# Mutating a minibinder against a Shedu SduA domain

Target, a Shedu anti-phage system SduA domain-containing protein from Gammaproteobacteria: FLMQSYDGFLDIVEIKRPEGGLKFWQSTLDHGNYIPHSDLIKAITQSSIYIHEVEREADSHKFFKRVGGVTTIKPRCTLIYGRSNDWNIEQQEAFRILNSSYHNLTIMTFDHVLERAKRILGQNC

Starting design, an 84-residue minibinder: GMSERDTRTVLAYIAAYLLWRMEELNGNPSPEEEKRILREAKRAAKKYAKKNGLNVDVDAIFDEIEAMLKDMELFEFIYRFLFQ

This is the structural model for those sequences.
Amino acid sequence: FLMQSYDGFLDIVEIKRPEGGLKFWQSTLDHGNYIPHSDLIKAITQSSIYIHEVEREADSHKFFKRVGGVTTIKPRCTLIYGRSNDWNIEQQEAFRILNSSYHNLTIMTFDHVLERAKRILGQNC
Amino acid sequence: GMSERDTRTVLAYIAAYLLWRMEELNGNPSPEEEKRILREAKRAAKKYAKKNGLNVDVDAIFDEIEAMLKDMELFEFIYRFLFQ
């Protein structure tokens, strides 16, 4: 789905519910490293395509509105994917590295969303 | 006549409460469970607003939430106000 932030950016939110048995990490390591599962790569690819499509639509509206000046909309995407409550320290670090690799895409697990809720509710329980 | 900042604060609290209760139900609530959780969230939001001196009309906020949920899935609502 789409939402607009206060800074005028168009935010895309893609949600992949964990009930589908989607995997985050491959079951085997590659040279001692955790590797994204093909399920996650498919979701990342879909999100990247969607960013591109939304960007094209914004450009079309910019052409219609250029009389009178129009602010360019630059889309960002948050992909909500899977669970992380059973990750070890190495998986957590691999996630940080993976998540830092994308310019306009942020990956979050459902546990990361839940952590924000816990902080708002008063935290330590 | 409510403060926009206080309204956003209460909406974030409501979204957090709903997500917490959904996690306790292991995901997708039934329509009946959703109604129950929304009633619970309304009561909790009234207590939260009173306790923190927030200038809001919680009943009006919930009228808007119920209108939004006619066209929006519950998790989409939760995300929008958790990360607003």
């Amino acid at each position: 789905f789409l939402m607009q932030s206060y800074d005028g950016f168009l935010d895309i939110v893609e949600i992949k519910r964990p009930e589908g048995g989607l995997k985050f990490w491959q079951s085997t390591l590659d040279h001692g490293n955790y590797i994204p599962h093909s399920d996650l790569i498919k979701a990342i690819t879909q999100s990247s395509i969607y960013i591109h499509e939304v960007e094209r639509e914004a450009d079309s509206h910019k052409f219609f509105k250029r009389v009178g000046g129009v602010t360019t909309i630059k889309p960002r995407c948050t992909l909500i994917y899977g669970r992380s409550n059973d990750w070890n320290i190495e998986q957590q670090e691999a996630f940080r590295i993976l998540n830092s690799s994308y310019h306009n895409l942020t990956i979050m697990t459902f546990d990361h969303v839940l952590e924000r809720a816990k902080r708002i509710l008063g935290q330590n329980c | 006549g409510m403060s926009e900042r206080d309204t956003r604060t209460v909406l974030a609290y409501i979204a957090a409460y709903l997500l917490w209760r959904m996690e306790e139900l292991n995901g997708n609530p039934s329509p009946e469970e959703e109604k129950r959780i929304l009633r619970e969230a309304k009561r909790a939001a009234k207590k939260y607003a009173k306790k923190n001196g927030l200038n809001v009309d919680v009943d009006a906020i919930f009228d808007e939430i119920e209108a939004m949920l006619k066209d929006m899935e519950l998790f989409e609502f939760i995300y929008r106000f958790l990360f607003q």

The site combines a helical face of the target (F110 to L121), strand residues (F1, L2, M3, V13, I15, T78, I80, M108) and the loop residues R17, P18 and R83. The binder meets it mainly with helices 1 and 4. All structures and binding changes here are computational predictions, not experimental observations. Mutations always name binder residues, and each variant is compared with the parent sequence, the best design up to that point.

1. Is complex formation predicted to be favoured or disfavoured by F75L+E76H? Strongly disfavoured. In the parent, helix 4 rests F75 against target I15 and F110, and E76 against target F1. The variant has no reliable placement on the target. A smaller leucine may underfill the space the ring occupies, though the histidine could also be responsible.

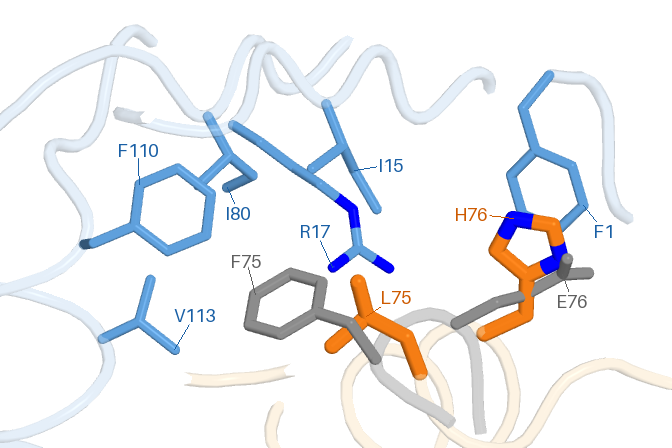
F75L+E76H near target F1, I15 and F110, with old side chains gray, new ones orange and target residues blue. Dashes in these pictures mark polar contacts in a single prediction; the text counts only contacts that most of the models share.

2. Is Y13V+Y17F+W20V+R80K likely to be harmful to binding? Yes, likely very harmful. The parent's three helix 1 aromatics all touch target L121, while its R80 lies against target F1 and M3 and hydrogen-bonds to the backbone of target L2. Changing both ends of the interface at once leaves no dependable complex, and no single mutation can be blamed.

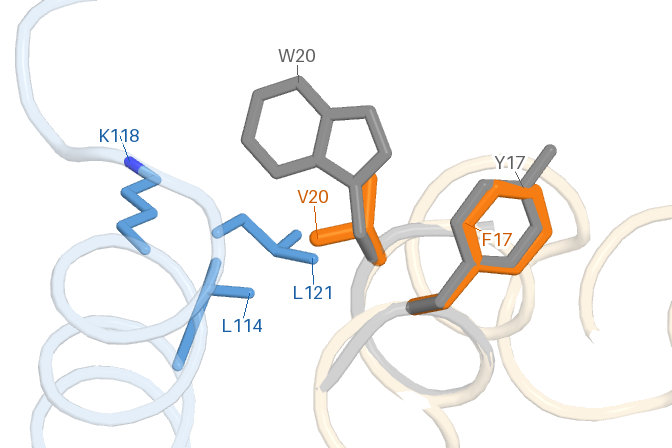
W20V and Y17F, overlaid on the parent's pose, near target L114, K118 and L121.

3. Would R8N+A16Q+F75Y+L82E make this a better or a worse binder? A much worse one, by prediction. The parent's R8 touches target Y6, its small A16 fits against target A117, I120 and L121, and its L82 lies on target R116 and A117. Glutamine may crowd position 16, while a hydroxyl at 75 and a charge at 82 bring polarity to largely nonpolar contacts. Without a credible pose, these remain inferences.

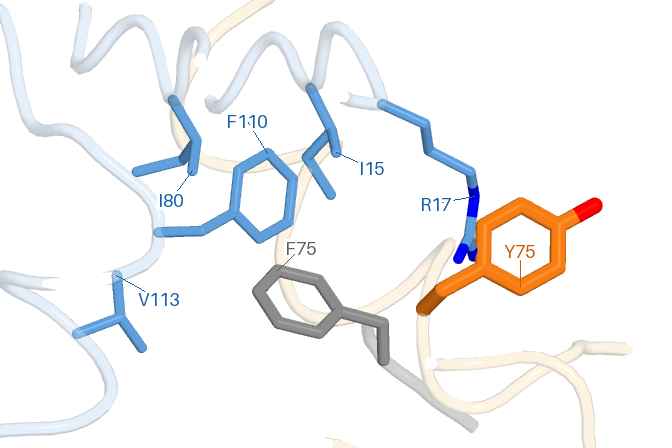
F75Y, overlaid on the parent's pose, near target I15, I80 and F110.

4. What is the net effect on binding when the parent sequence becomes the Y79D+Q84R variant? A large predicted loss. Binder Y79 covers target F1, M3, V13 and I80, whereas the terminal Q84 only grazes target Y6. The variant cannot be placed with confidence. Putting a short, charged aspartate on that hydrophobic patch is the likelier cause.

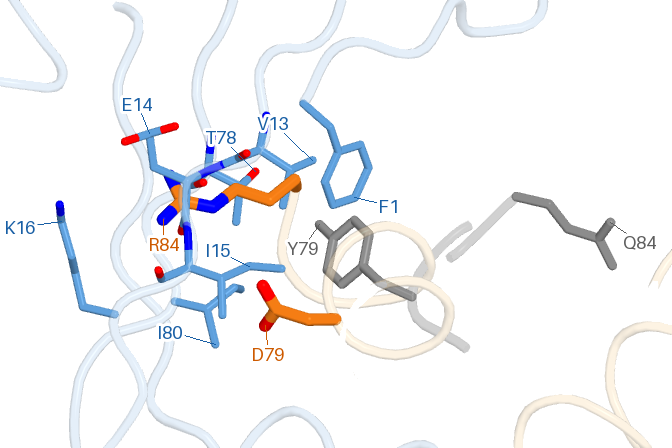
Y79D+Q84R, overlaid on the parent's pose, near target F1, V13 and I80.

5. How does W20V+E23D affect recognition of the target? Recognition is predicted to improve. Valine still meets target L121, and aspartate keeps the glutamate's salt bridge to target R83 and its contact with target L114. Shorter side chains may let helix 1 sit more comfortably, but the unchanged contacts do not explain the gain. W20V also appears in variant 2, so it evidently need not be harmful. This variant becomes the parent sequence.

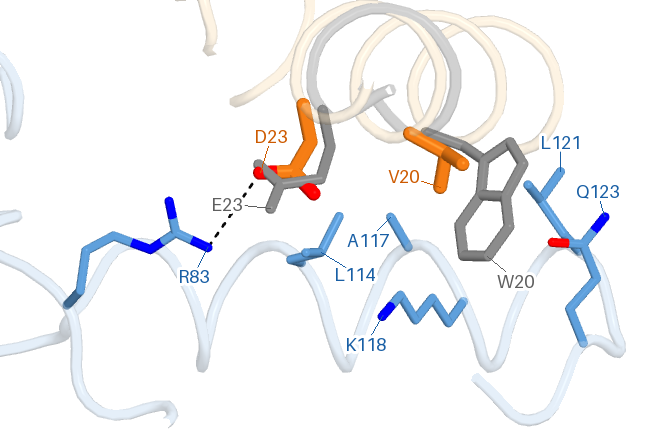
W20V+E23D near target R83, L114 and L121.

6. What is the expected binding outcome of D23T+F75G+E76F+R80Y? Probably greatly diminished binding. Threonine cannot form the salt bridge to target R83, and glycine removes the ring lying on target I15, I80 and F110 while making helix 4 more flexible. The other two mutations alter the residues beside target F1. No trustworthy pose emerges to separate these effects.

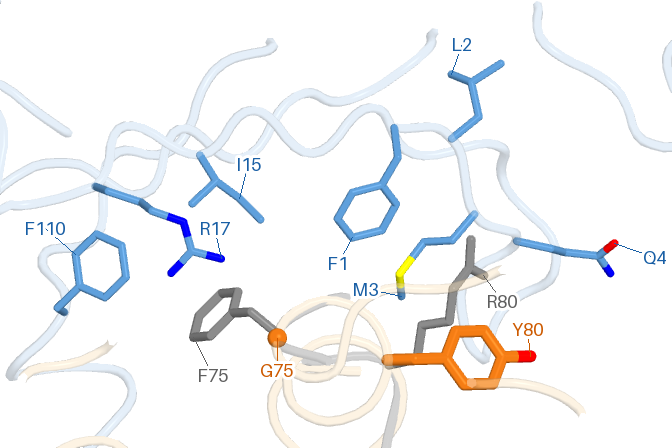
F75G and R80Y, overlaid on the parent's pose, near target F1, M3, I15 and F110.

7. Do the predictions favour or disfavour complex formation with V20L+F83L? They disfavour it. L20 reaches target A117 and K118 as well as L121, but L83 exchanges the phenylalanine's contacts with target M108, V113 and R116 for target V13. Elsewhere, binder F75 moves from target I15 to R17, L19 leaves target A117, and D23 loses its salt bridge. Although binder Y79 gains target I15 and V113, the binder seems to settle into a poorer fit.

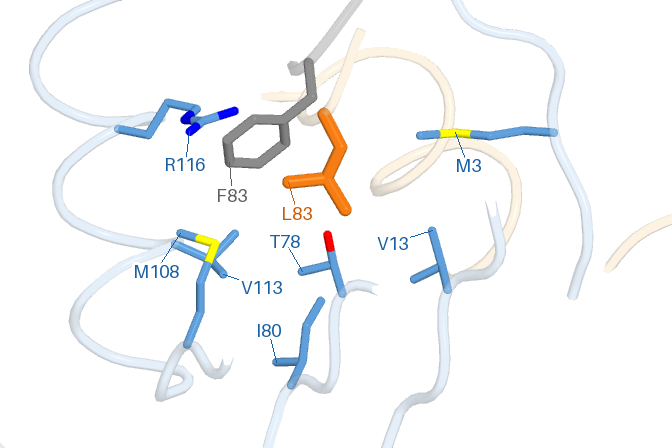
F83L near target V13, M108, V113 and R116.

8. Is Y13D+R80Y likely to harm binding? Yes, it is likely harmful. Binder Y13 rests on target L121, but aspartate scarcely reaches it, and a charge suits that nonpolar surface poorly. Tyrosine at 80 keeps target M3 while losing target F1 and the hydrogen bond to the L2 backbone. New contacts from binder L19 and D23 to target F110, and from F75 to target V113, apparently do not compensate.

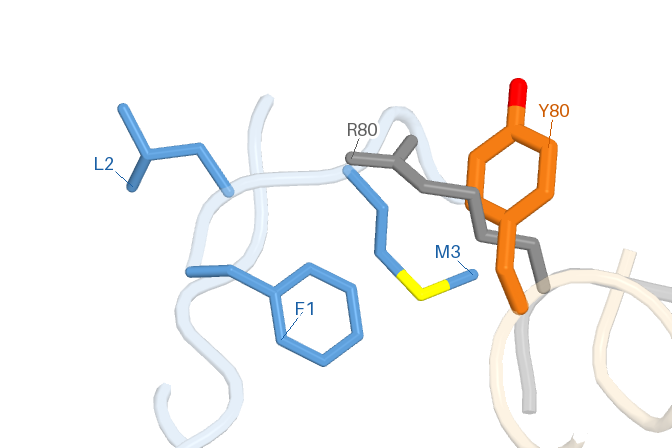
R80Y near target F1, L2 and M3.

9. Does N26Q+F75M give a better or a worse binder? A worse binder, according to the model. Binder position 26 makes no lasting target contact either way, which points to F75M. Flexible methionine gives up the ring's contacts with target I15, I80 and F110 and merely brushes target R17. The salt bridge from binder E73 to that arginine also disappears. Hydrophobicity alone seems insufficient at 75.

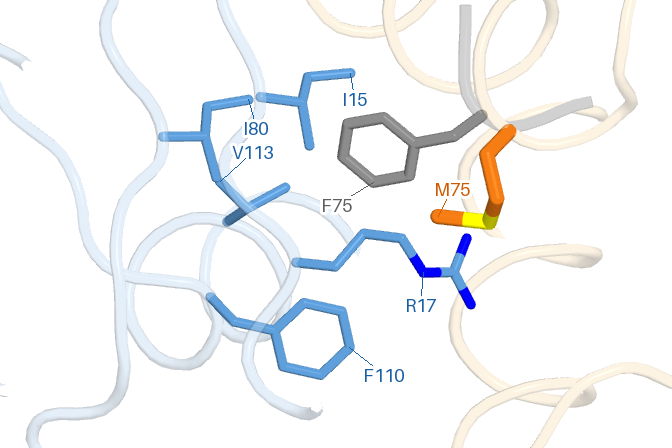
F75M near target I15, R17, I80 and F110.

10. What is the net effect of Y13I+L82E on binding? A large predicted loss, with no convincing bound arrangement. Isoleucine replaces the flat ring on target L121 with a branched side chain. Binder L82 touches target A117 and hydrogen-bonds to target R116 through its backbone, a bond glutamate could in principle keep. The loss of leucine's nonpolar surface may matter more, as in variant 3, though L82E is alone in neither.

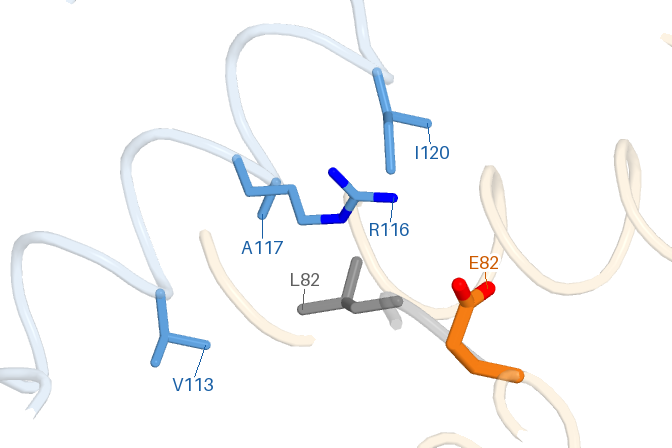
L82E, overlaid on the parent's pose, near target R116, A117 and I120.

11. What does L19F+N26V+E73W+L82H do to recognition of the target? Recognition is predicted to suffer badly. Binder L19 fits against target V113, L114 and A117, where a rigid ring may be too bulky. Tryptophan at 73 cannot form the salt bridge to target R17, and histidine brings a polar ring to target A117. Position 26 has no steady contact to lose. The model finds no secure pose, so the cause stays open.

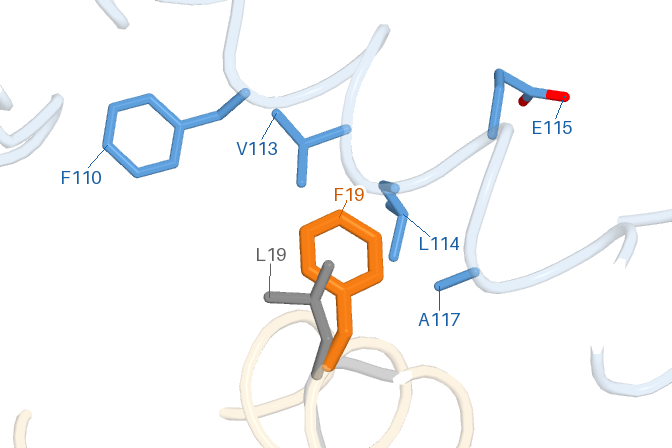
L19F, overlaid on the parent's pose, near target V113, L114 and A117.

12. What binding outcome is expected from L19I+E73I+Y79Q+R80K? Probably much weaker binding, and the variant's placement is unresolved. Glutamine removes the ring covering target F1, M3, V13 and I80, echoing variant 4, and isoleucine at 73 removes the charge paired with target R17. Even the conservative changes may cost something: isoleucine at 19 branches close to the helix backbone, and lysine offers fewer hydrogen-bond donors than arginine.

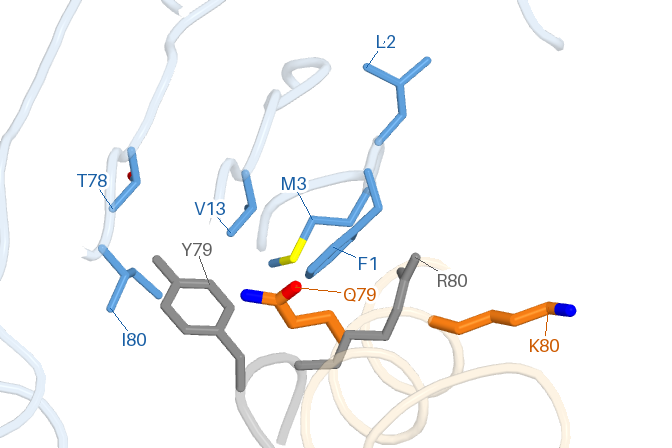
Y79Q and R80K, overlaid on the parent's pose, near target F1, M3, V13 and I80.

13. Is complex formation expected to be favoured or disfavoured by Y17L+F75Y+E76D+L82I? Strongly disfavoured. Binder Y17 now hardly touches target L121, so suspicion falls on helix 4. There, F75Y adds a hydroxyl near target I15, I80 and F110, E76D shortens the reach to target F1, and L82I changes the shape presented to target A117. Each change is modest, yet together they leave no reliable pose.

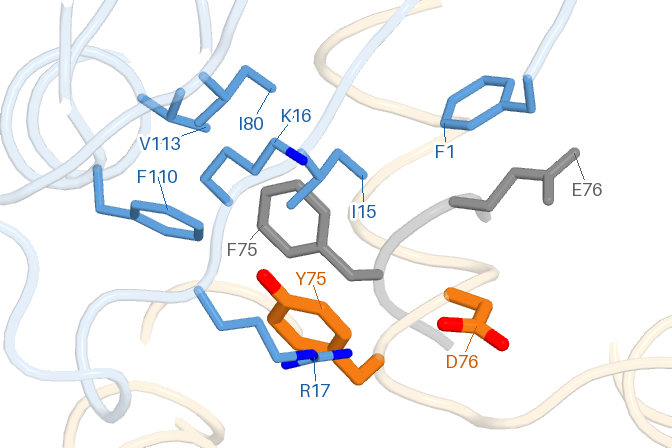
F75Y and E76D, overlaid on the parent's pose, near target F1, I15 and F110.

14. Is A12Q+L19M likely to be harmful to binding? No, likely beneficial. Alanine at 12 barely reaches target I120, whereas the longer glutamine lies against it. Methionine retains the leucine's contacts with target V113, L114 and A117, and binder F75 gains target V113. An unbranched, flexible chain may fit position 19 more easily than phenylalanine or isoleucine, though either mutation could supply the gain. This variant becomes the parent sequence.

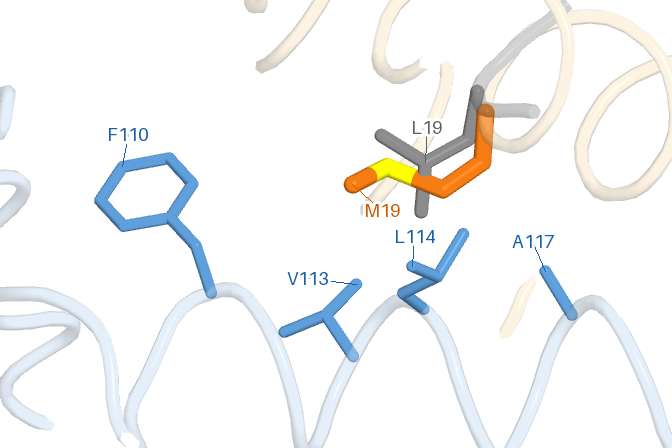
L19M near target V113, L114 and A117.

15. Would R80S+F83L turn this into a better or a worse binder? A worse one, the model predicts. Serine keeps target M3, the arginine's only contact in this parent. L83 touches target V13, T78, I80 and M108 but leaves V113 and R116. As in variant 7, binder Y79 gains target I15 and V113 while F75 shifts toward target R17, here abandoning I15, I80 and F110. The repetition suggests that the ring at 83 helps keep helix 4 seated.

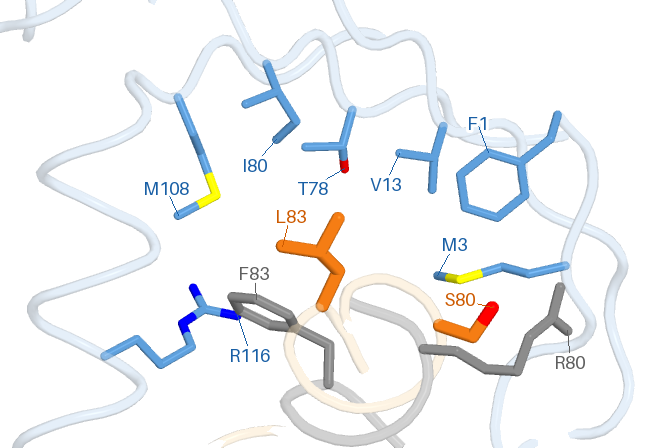
R80S+F83L near target M3, V13, I80, M108 and R116.

16. What is the net effect on binding when the parent sequence becomes Y13H+Y17F+G27L+K70E? A predicted net gain. Histidine preserves the ring contact with target L121, position 17 still only skims it, and position 70 has no steady target contact. The clearest change is in a binder loop: G27 just grazes target R17, whereas L27 hydrogen-bonds to it through its backbone and lies against target P18, R83 and F110. This added surface is the likeliest explanation, although G27L is not tested alone. All four mutations are kept.

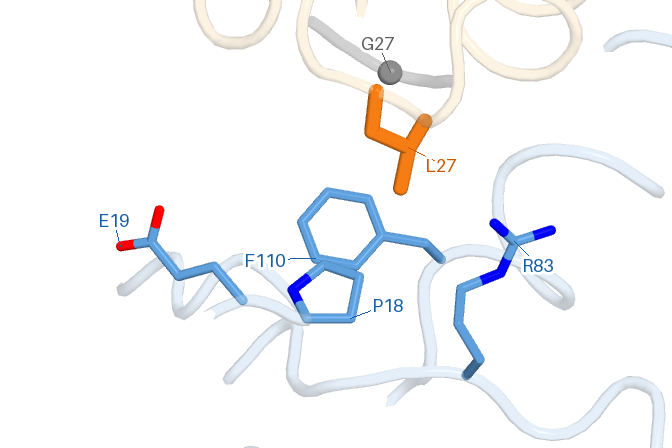
G27L near target P18, R83 and F110.

The best design overall is variant 16, which carries A12Q+Y13H+Y17F+L19M+W20V+E23D+G27L+K70E. It is predicted to bind far better than the starting design, with a confidently modelled interface.

Final sequence: GMSERDTRTVLQHIAAFLMVRMDELNLNPSPEEEKRILREAKRAAKKYAKKNGLNVDVDAIFDEIEAMLEDMELFEFIYRFLFQ

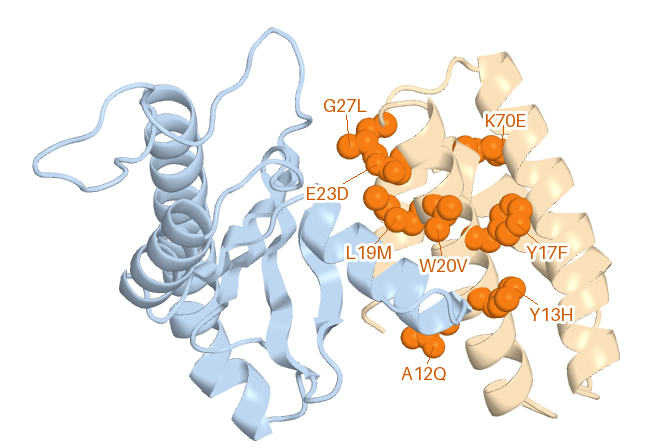
The final complex, with the target pale blue, the binder pale orange and side chains that differ from the start as orange spheres.

The predictions favour a binder that keeps the hydrophobic face of helix 4 and its tail intact: F75 on target I15, I80, F110 and V113, Y79 on target F1, M3, V13 and I80, L82 on target A117, and F83 on target M108, V113 and R116. Binder E76 and R80 border this face at target F1. Every variant that changes one of these positions fares worse, though always alongside other mutations.

Along helix 1, the predictions favour a small residue at 16, flexible methionine at 19 and compact valine at 20, with glutamine at 12 reaching target I120 and a ring at 13 on target L121. Acidic residues at 23 and 73 pair with target R83 and R17, although D23 also sits near the like charge of target D111. Leucine at loop position 27 extends the interface to target P18 and F110. The changes to avoid, on this computed evidence, are replacing the aromatics at 75, 79 and 83, putting charges on the nonpolar patches, and removing either salt bridge.